The target was a DUF4222 domain-containing protein from Xanthomonadaceae.

Target sequence: MSESDIQPGWIYRTSNNQERLVLGWDRDGRVVYTSKGRDDATPFQNCHVRITGKKFAQRAIGKVRFIEDLKPYIIANKATTVVRR

Starting antibody Fv, with heavy (HC) and light (LC) chains each numbered sequentially: VH: QVQLVQSGAEVKKPGASVKVSCKASGYTLTYFPMHWVRQAPGQGLEWMGRIKPKDGDTKYAPRLQDRVTMTRDTSTSTVYMELSSLRSEDTAVYYCARDGGEIPPAYWGQGTTVTVSS VL: DVVMTQSPLSLPVTLGQPASISCKSSQSLLDSGGDNYLHWFQQRPGQSPRRLIYKVDELLSGVPDRFSGSGSGTDFTLKISRVEAEDVGVYYCMQSYQDPYTFGQGTRLEIK

Predicted structure:
């Protein structure tokens, strides 16, 4: 996918079948995401990670679903400094 | 808010066993695997294994698999690591560390010092 | 088992200067999906280890931007652009490509 297609609130699936919830961007423009655990019932509560938009876009193969209220996930992953575009 | 609190220091003789506990708070224990990693004095880190608290499934490092047992008690949000037939080489700080699937251990306990001396 | 080899094992650095730590694996850590399962940990004196970098170059929360990672396959590098006093400690690479997970020997970073 393209870097410009990356949107906060979307869960993306990777080529390794990982699910990544985009929380926003950091001050330097990296994508901030959290991931799902192995269990399907596992929440997105796995620490946030900062990755270049290029690498994120290279790994993402599709959208899974949209999360309308990101605030609980931002708080749970201690990602309160993210910027949303 | 995720916190892993381990049991206190232990002094053991060779041939004994030790059981270290790791109490998890700030998340639901069954959602993530728990790893155990040890560090001998002045040396590096050694991965001992992991447990999936949901079903109790374990994977142990081959060097230790004959002597290590990992268990959990979901009602107390606690995992345990037991090492038997202790040797002086088992003197180390033992850490529990929470995992998130493909993400390596992100939250670490404070460590438990185990001393094995004759 | 995958053997992880770090160099140097001891790294004295002047404050404000760059630091570079090498990590080499005995086999490729690159999977068919294009991910390298190589991670970096920092252990400050008297503390538990903490994760610094995930999958070569993805920074964990709270990690300053002066830390960066690079590499692929069997050769990986951790860089600190300007060393600060709080960076003193031991740095470990770790592979999670296959069980058992294995660490490098550690690199002790110190201020000279």
């Amino acid at each position: 996918m393209s870097e410009s297609d990356i949107q906060p609130g979307w869960i993306y699936r990777t080529s390794n079948n990982q699910e990544r919830l985009v929380l926003g961007w950091d001050r330097d423009g990296r994508v901030v995401y959290t991931s799902k655990g192995r269990d399907d019932a596992t929440p997105f509560q796995n620490c946030h990670v900062r990755i270049t938009g290029k690498k994120f876009a290279q790994r993402a193969i599709g959208k899974v679903r949209f999360i309308e209220d990101l605030k609980p996930y931002i708080i749970a992953n201690k990602a309160t400094t993210v910027v949303r575009r | 808010q995720v916190q892993l609190v381990q049991s206190g220091a232990e002094v053991k003789k060779p041939g004994a066993s030790v059981k270290v506990s790791c109490k998890a708070s700030g998340y639901t224990l069954t959602y993530f695997p728990m790893h155990w990693v040890r560090q001998a004095p002045g040396q590096g880190l050694e991965w001992m294994g992991r447990i999936k608290p949901k079903d109790g499934d374990t994977k142990y490092a081959p060097r230790l698999q004959d002597r290590v047992t990992m268990t959990r008690d979901t009602s107390t949000s606690t995992v345990y690591m037991e090492l038997s037939s202790l040797r002086s080489e088992d003197t180390a700080v033992y850490y529990c560390a929470r995992d998130g699937g493909e993400i390596p251990p992100a939250y670490w306990g404070q460590g438990t010092t185990v001393t094995v001396s004759s | 088992d995958v053997v992880m080899t770090q160099s140097p094992l001891s790294l004295p650095v002047t404050l404000g200067q760059p630091a570079s730590i090498s990590c080499k694996s005995s086999q490729s850590l690159l999977d068919s999906g294009g991910d390298n399962y190589l991670h970096w940990f920092q252990q400050r004196p008297g503390q538990s280890p903490r994760r610094l970098i995930y999958k070569v170059d993805e920074l964990l929360s709270g990690v300053p931007d002066r830390f960066s990672g690079s590499g692929s396959g069997t050769d990986f590098t951790l860089k600190i652009s300007r060393v600060e006093a709080e960076d003193v400690g031991v740095y470990y690479c770790m592979q999670s490509y296959q069980d058992p997970y294995t660490f490098g020997q550690g690199t002790r970073l110190e201020i000279k």

All structures and binding effects described here were computed, and none was measured.

The first mutant carried HC K54H in CDR-H2, where the lysine had only grazed target D39. It ranked worse than its parent, the starting design, and could not be placed reliably on the target. Histidine is shorter and mostly neutral, so an attraction to the aspartate may have been lost, although so faint a contact explained little.

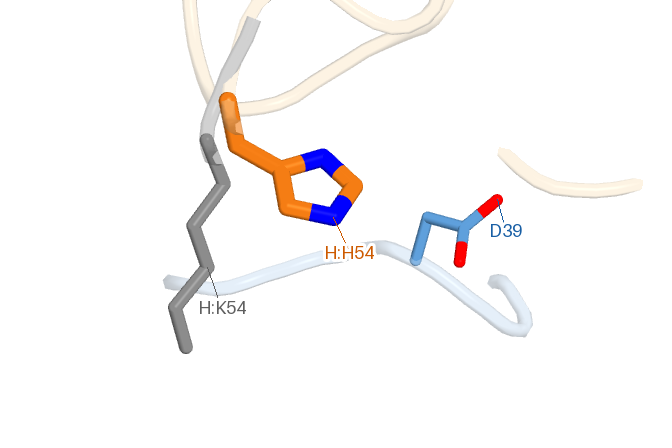
HC K54H near target D39, with the old side chain in gray, the new one in orange and the target's residues in blue. Each close-up shows one of several predicted models, with close polar atoms joined by dashes; the description keeps to bonds found in a majority of the models.

LC D57Y replaced a CDR-L2 aspartate that formed a salt bridge with target K55. Predicted affinity decreased. The modelled binding mode was uncertain, but a neutral, bulky tyrosine probably could not make up for the lost charge pair with this helical lysine.

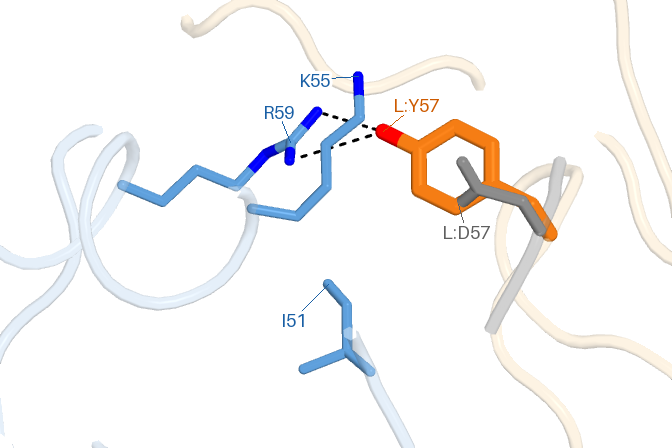
LC D57Y with target I51, K55 and R59.

LC D35T and LC Y54F were made together. The CDR-L1 aspartate had a hydrogen bond to target N16 and a salt bridge to target R59, while the framework tyrosine lightly brushed target Q18, Y33 and V49. The mutant was a poorer predicted binder, with no well-defined complex. Losing the salt bridge was a plausible cause, but its effect could not be separated from that of removing the tyrosine hydroxyl.

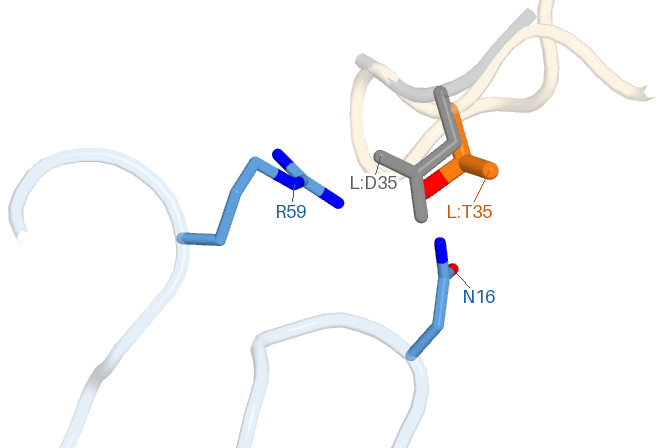
LC D35T, laid onto the parent's pose, with target N16 and R59.

In CDR-L2, LC S61Y enlarged a serine that rested against target H48. Predicted affinity increased, and this mutant became the parent. The tyrosine kept the contact with target H48 and also reached target K78, while HC F32 lost its contact with target Q45. The ring probably helped by covering loop surface that serine was too short to reach.

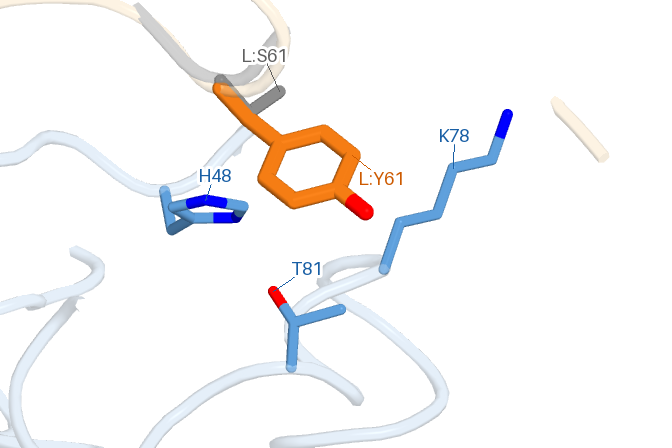
LC S61Y beside target H48, K78 and T81.

LC L60T altered the neighboring CDR-L2 leucine, which had only marginal contact with target H48, V49 and R50. The mutant ranked far worse and gave no dependable model of the complex. Such light contacts did not account for so large a loss. A small, polar, beta-branched residue may have supported the loop's shape less well.

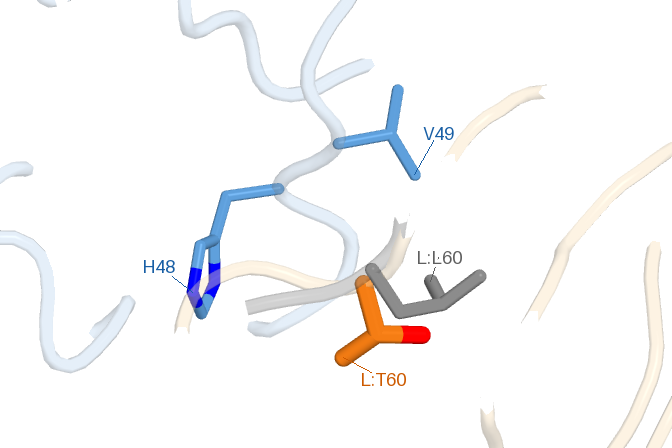
LC L60T next to target H48 and V49.

The next mutant combined HC G101A in CDR-H3 with LC K55V in CDR-L2. The glycine had been just within reach of target N46, and the lysine had a backbone hydrogen bond to target K55 while lying near the like-charged target R20. Predicted affinity was far lower, and the binding geometry was unresolved. Any relief of charge repulsion was apparently outweighed, perhaps because one or both edits disturbed a loop's backbone.

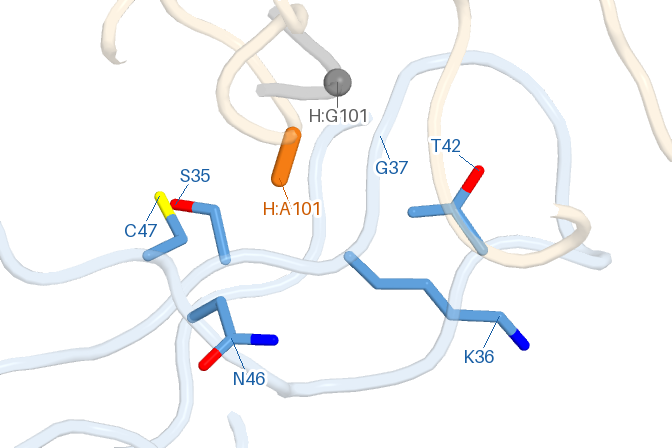
HC G101A among target S35, K36, G37, T42, N46 and C47.

LC E58Q changed a CDR-L2 glutamate that hydrogen-bonded to target Y33, lay against target I51 and K55, and formed a salt bridge with that lysine. This mutant underperformed by a wide margin in silico, leaving no trustworthy contacts to inspect. Glutamine has nearly the same size and can still form hydrogen bonds, so the negative charge was probably what mattered.

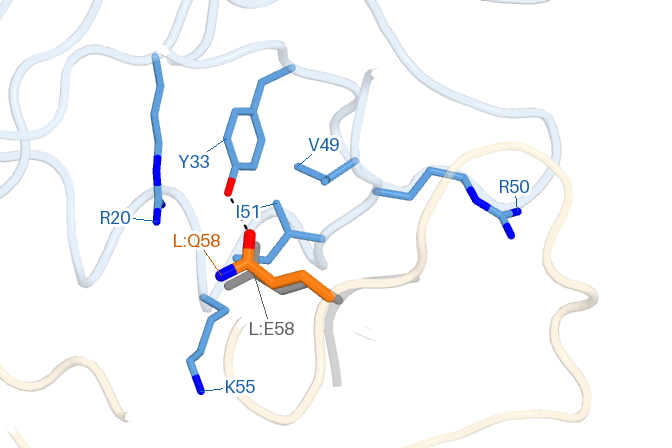
LC E58Q with target R20, Y33, V49, R50, I51 and K55.

LC L59S shortened a CDR-L2 leucine that leaned on target R50 and shared a backbone-to-backbone hydrogen bond with it. The mutant ranked worse. Serine kept the backbone bond but lost the packing, and LC Y61 lost touch with target K78. A new hydrogen bond from HC E102 to target Q18 and the separation of LC D65 from the like-charged target D26 did not compensate. Leucine's nonpolar contact with the arginine therefore seemed useful in itself.

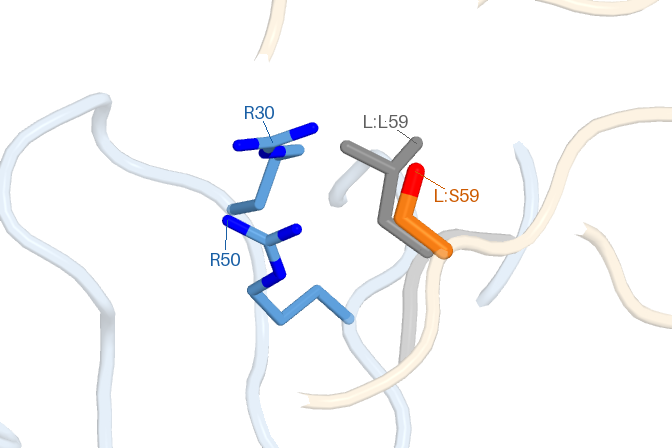
LC L59S near target R30 and R50.

LC G34A in CDR-L1 was paired with LC E58D in CDR-L2. The glycine's backbone had hydrogen-bonded to target R59, and the glutamate had engaged target Y33, I51 and K55. Predicted affinity decreased sharply, and no convincing bound arrangement emerged. Aspartate may have been too short to deliver its charge to the same spot, or alanine may have strained CDR-L1, but neither edit was tested alone.

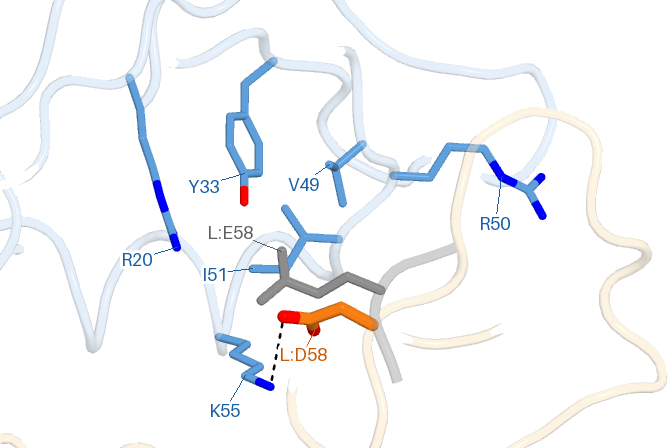
LC E58D with target R20, Y33, V49, R50, I51 and K55.

LC D57Q put a neutral amide in place of the CDR-L2 aspartate, which in this parent both touched target K55 and formed a salt bridge with it. The result was a much poorer predicted binder whose placement was uncertain. Since tyrosine had also lost ground here, the simplest reading was that the target lysine favored an acidic partner.

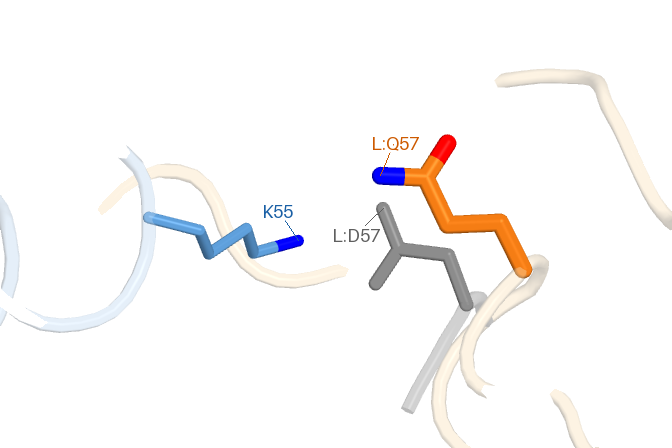
LC D57Q beside target K55.

LC D35G removed the CDR-L1 side chain that linked target N16 and R59 through a hydrogen bond and a salt bridge. It ranked far worse, and the complex could not be modelled with confidence. Glycine can supply neither side-chain interaction and may also have loosened the loop. This single edit suggested that the aspartate mattered even with LC Y54 intact.

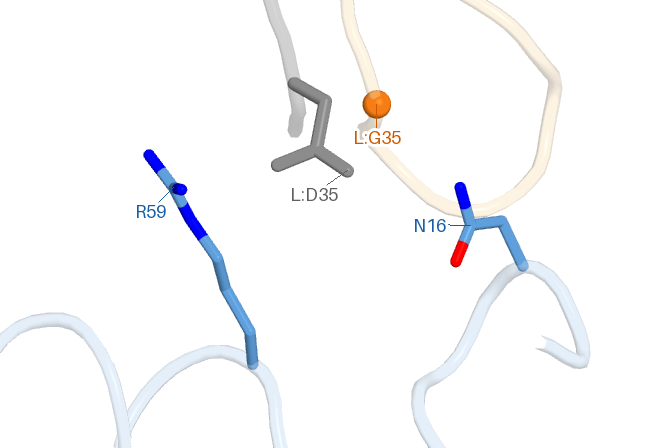
LC D35G with target N16 and R59.

LC E58W introduced a large aromatic residue where the CDR-L2 glutamate met target Y33, I51 and K55. Predicted affinity was much lower, with no reliable structure to show the new contacts. As with glutamine, the loss of the carboxylate was the likely cause, and the bulky ring may have added crowding.

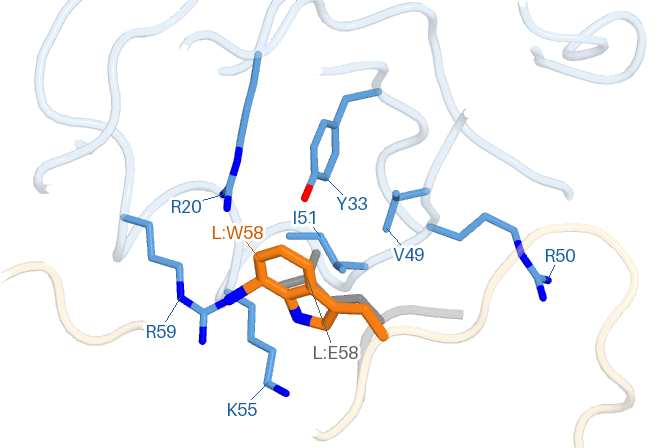
LC E58W among target R20, Y33, V49, R50, I51, K55 and R59.

LC L60F enlarged the CDR-L2 leucine that skimmed target H48, V49 and R50. The mutant outperformed the parent in silico and replaced it. Phenylalanine settled against target V49 and its backbone hydrogen-bonded to target R50, although HC E102 lost its packing with target Q18. Taken with the threonine result, this suggested that a large hydrophobic side chain helped seat the loop along the target strand.

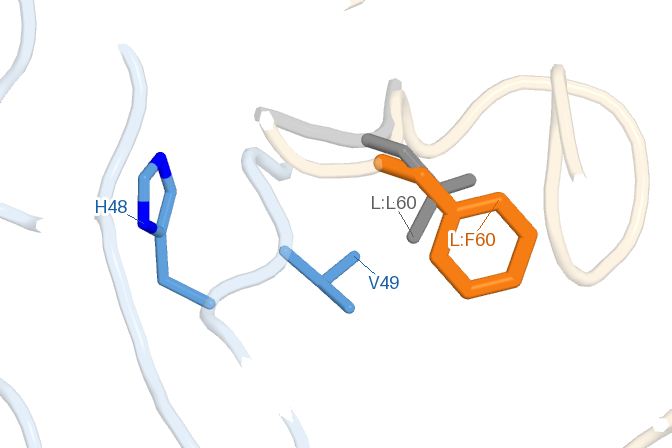
LC L60F next to target H48 and V49.

HC Y31H in CDR-H1 came with HC P105L in CDR-H3. The tyrosine had contacted target A41 and P43 and made a backbone hydrogen bond to target T42, whereas the proline had no consistent target contact. Predicted affinity was higher, and both edits were carried forward. Histidine retained the interactions with target T42 and P43, the leucine also lacked a steady partner, and LC F60 lost its packing with target V49. These contacts did not explain the gain, and neither edit could be credited alone.

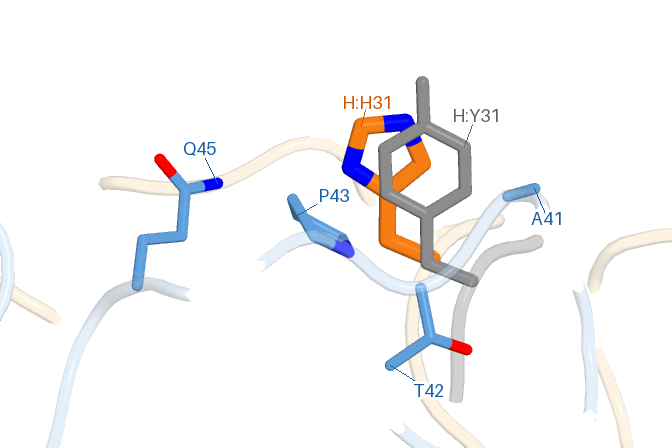
HC Y31H with target A41, T42, P43 and Q45.

LC D35H was combined with the reversion LC F60L. The CDR-L1 aspartate had held target N16 and R59, while the CDR-L2 phenylalanine now touched target C47 and kept its backbone bond to target R50. This mutant ranked far worse. Histidine still hydrogen-bonded to target N16 and lay against target R59, but the salt bridge was gone, and the leucine made only glancing contacts. Backbone bonds from LC G34 and LC K55 also disappeared, while gains included a salt bridge from LC E58 to target R20. The missing charge fitted the other results at LC 35, though the reversion probably contributed.

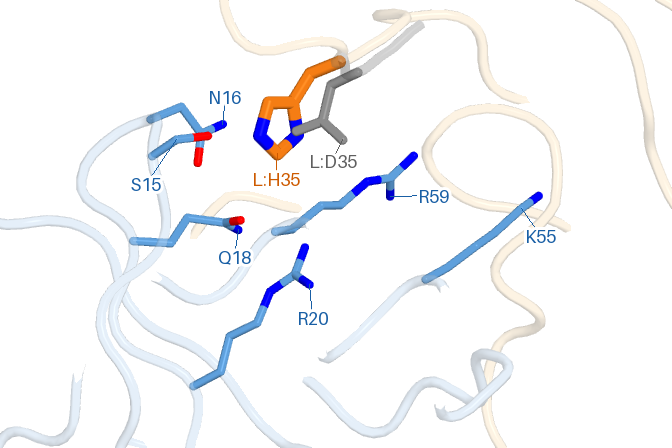
LC D35H with target S15, N16, Q18, R20, K55 and R59.

HC G101L added a side chain to the CDR-H3 glycine, which sat at the edge of target S35, K36 and G37. Predicted affinity decreased greatly. Leucine made only slight contact with target S35, and LC F60 lost its backbone bond to target R50, although HC E102 gained a hydrogen bond to target S35 and LC G33 gained one to target S15. The loop may have depended on glycine's small size or backbone freedom, which would also fit the earlier mutant containing alanine here.

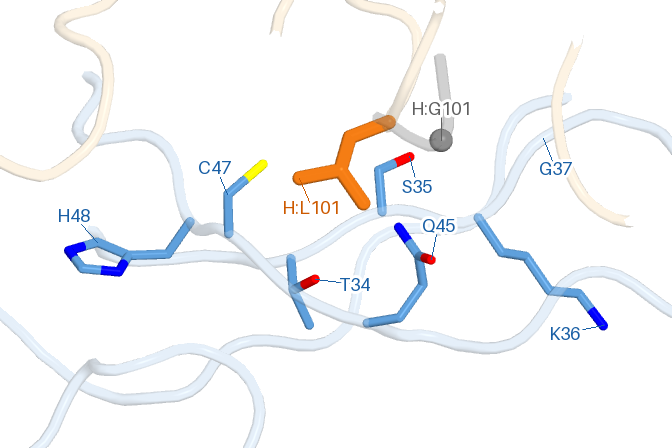
HC G101L among target T34, S35, K36, G37, Q45, C47 and H48.

LC L59Q placed a polar side chain where the CDR-L2 leucine lay along target R50 and paired with its backbone. The mutant underperformed in silico. Glutamine kept both interactions and added hydrogen bonds to target R30 and R50, but the backbone bond from LC F60 to target R50 was lost. The new bonds may not have repaid the cost of displacing water from the amide. As with serine, a polar residue appeared to suit this position less well than leucine.

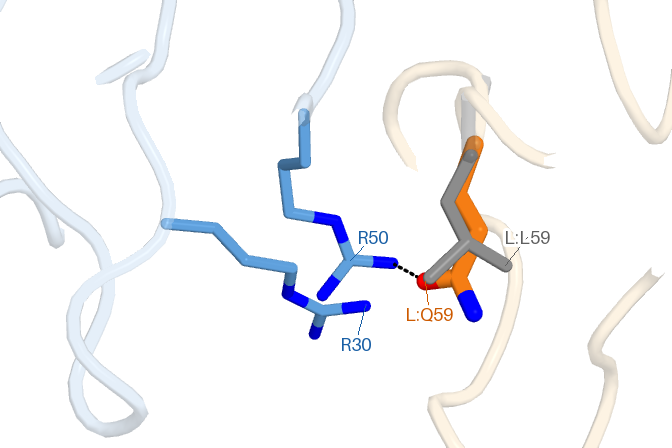
LC L59Q near target R30 and R50.

HC R98K exchanged one positive residue for another at the base of CDR-H3, where arginine had made faint contact with target Q45 and N46. The mutant was a better predicted binder, and the edit was kept. Lysine hydrogen-bonded to target N46, and further bonds appeared from HC E102 to target Q18 and from the LC G33 backbone to target S15. Packing was lost between LC Y54 and target V49 and between LC F60 and target C47. The compact amine probably fitted beside the asparagine more easily than the broad guanidinium group had.

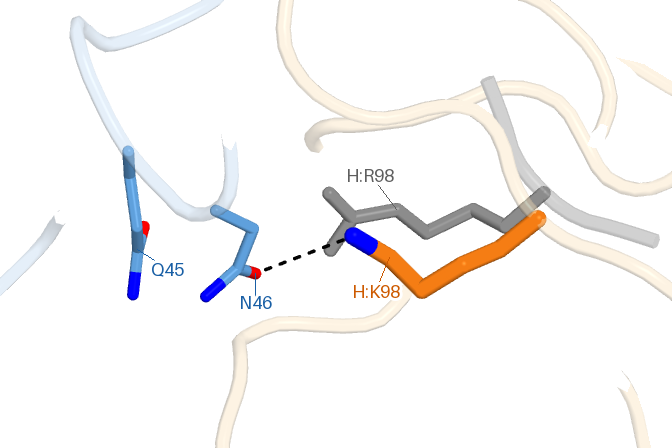
HC R98K beside target Q45 and N46.

That mutant was the best design overall, carrying HC Y31H, R98K and P105L together with LC L60F and S61Y. It ranked far better than the starting design, and its interface was predicted with confidence.

Final sequence: VH: QVQLVQSGAEVKKPGASVKVSCKASGYTLTHFPMHWVRQAPGQGLEWMGRIKPKDGDTKYAPRLQDRVTMTRDTSTSTVYMELSSLRSEDTAVYYCAKDGGEIPLAYWGQGTTVTVSS VL: DVVMTQSPLSLPVTLGQPASISCKSSQSLLDSGGDNYLHWFQQRPGQSPRRLIYKVDELFYGVPDRFSGSGSGTDFTLKISRVEAEDVGVYYCMQSYQDPYTFGQGTRLEIK

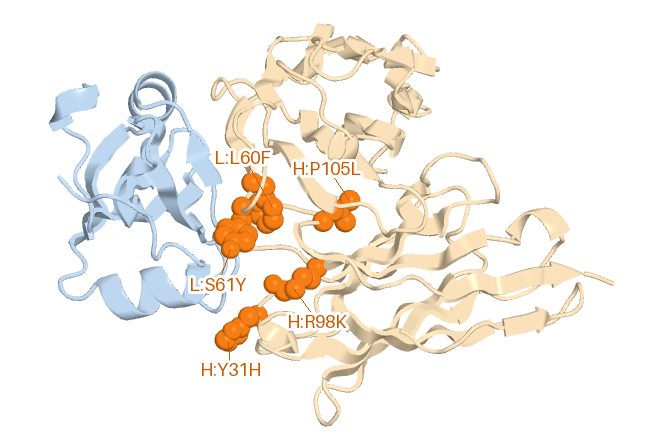
The whole final complex, with the target in pale blue, the binder in pale orange and the side chains that differ from the start as orange spheres.

Above all, the predictions favored acidic LC residues facing the target's helical K55 and R59. LC D35 paired with target R59 and hydrogen-bonded to target N16, while LC D57 and E58 engaged target K55, with the glutamate also reaching target Y33. Every mutant that altered one of these acids ranked worse, even when the replacement could still form hydrogen bonds.

Along target H48, V49 and R50, the predictions favored backbone hydrogen bonds from CDR-L2 supported by substantial, largely nonpolar side chains: leucine at LC 59, phenylalanine at LC 60 and tyrosine at LC 61, the last extending to target K78. The phenylalanine had no steady target contact in the final model, so its benefit may have been indirect. LC D65 formed salt bridges with target R30 and R50 but was never edited.

On the HC, the preferred residues were lysine at 98 for target N46, the original lysine at 54 and glycine at 101, with H31 and L105 supported only as a pair. The changes to avoid, by these predictions, were neutralizing the acids at LC 35, 57 or 58, putting polar residues at LC 59 or 60, and adding bulk at HC 101.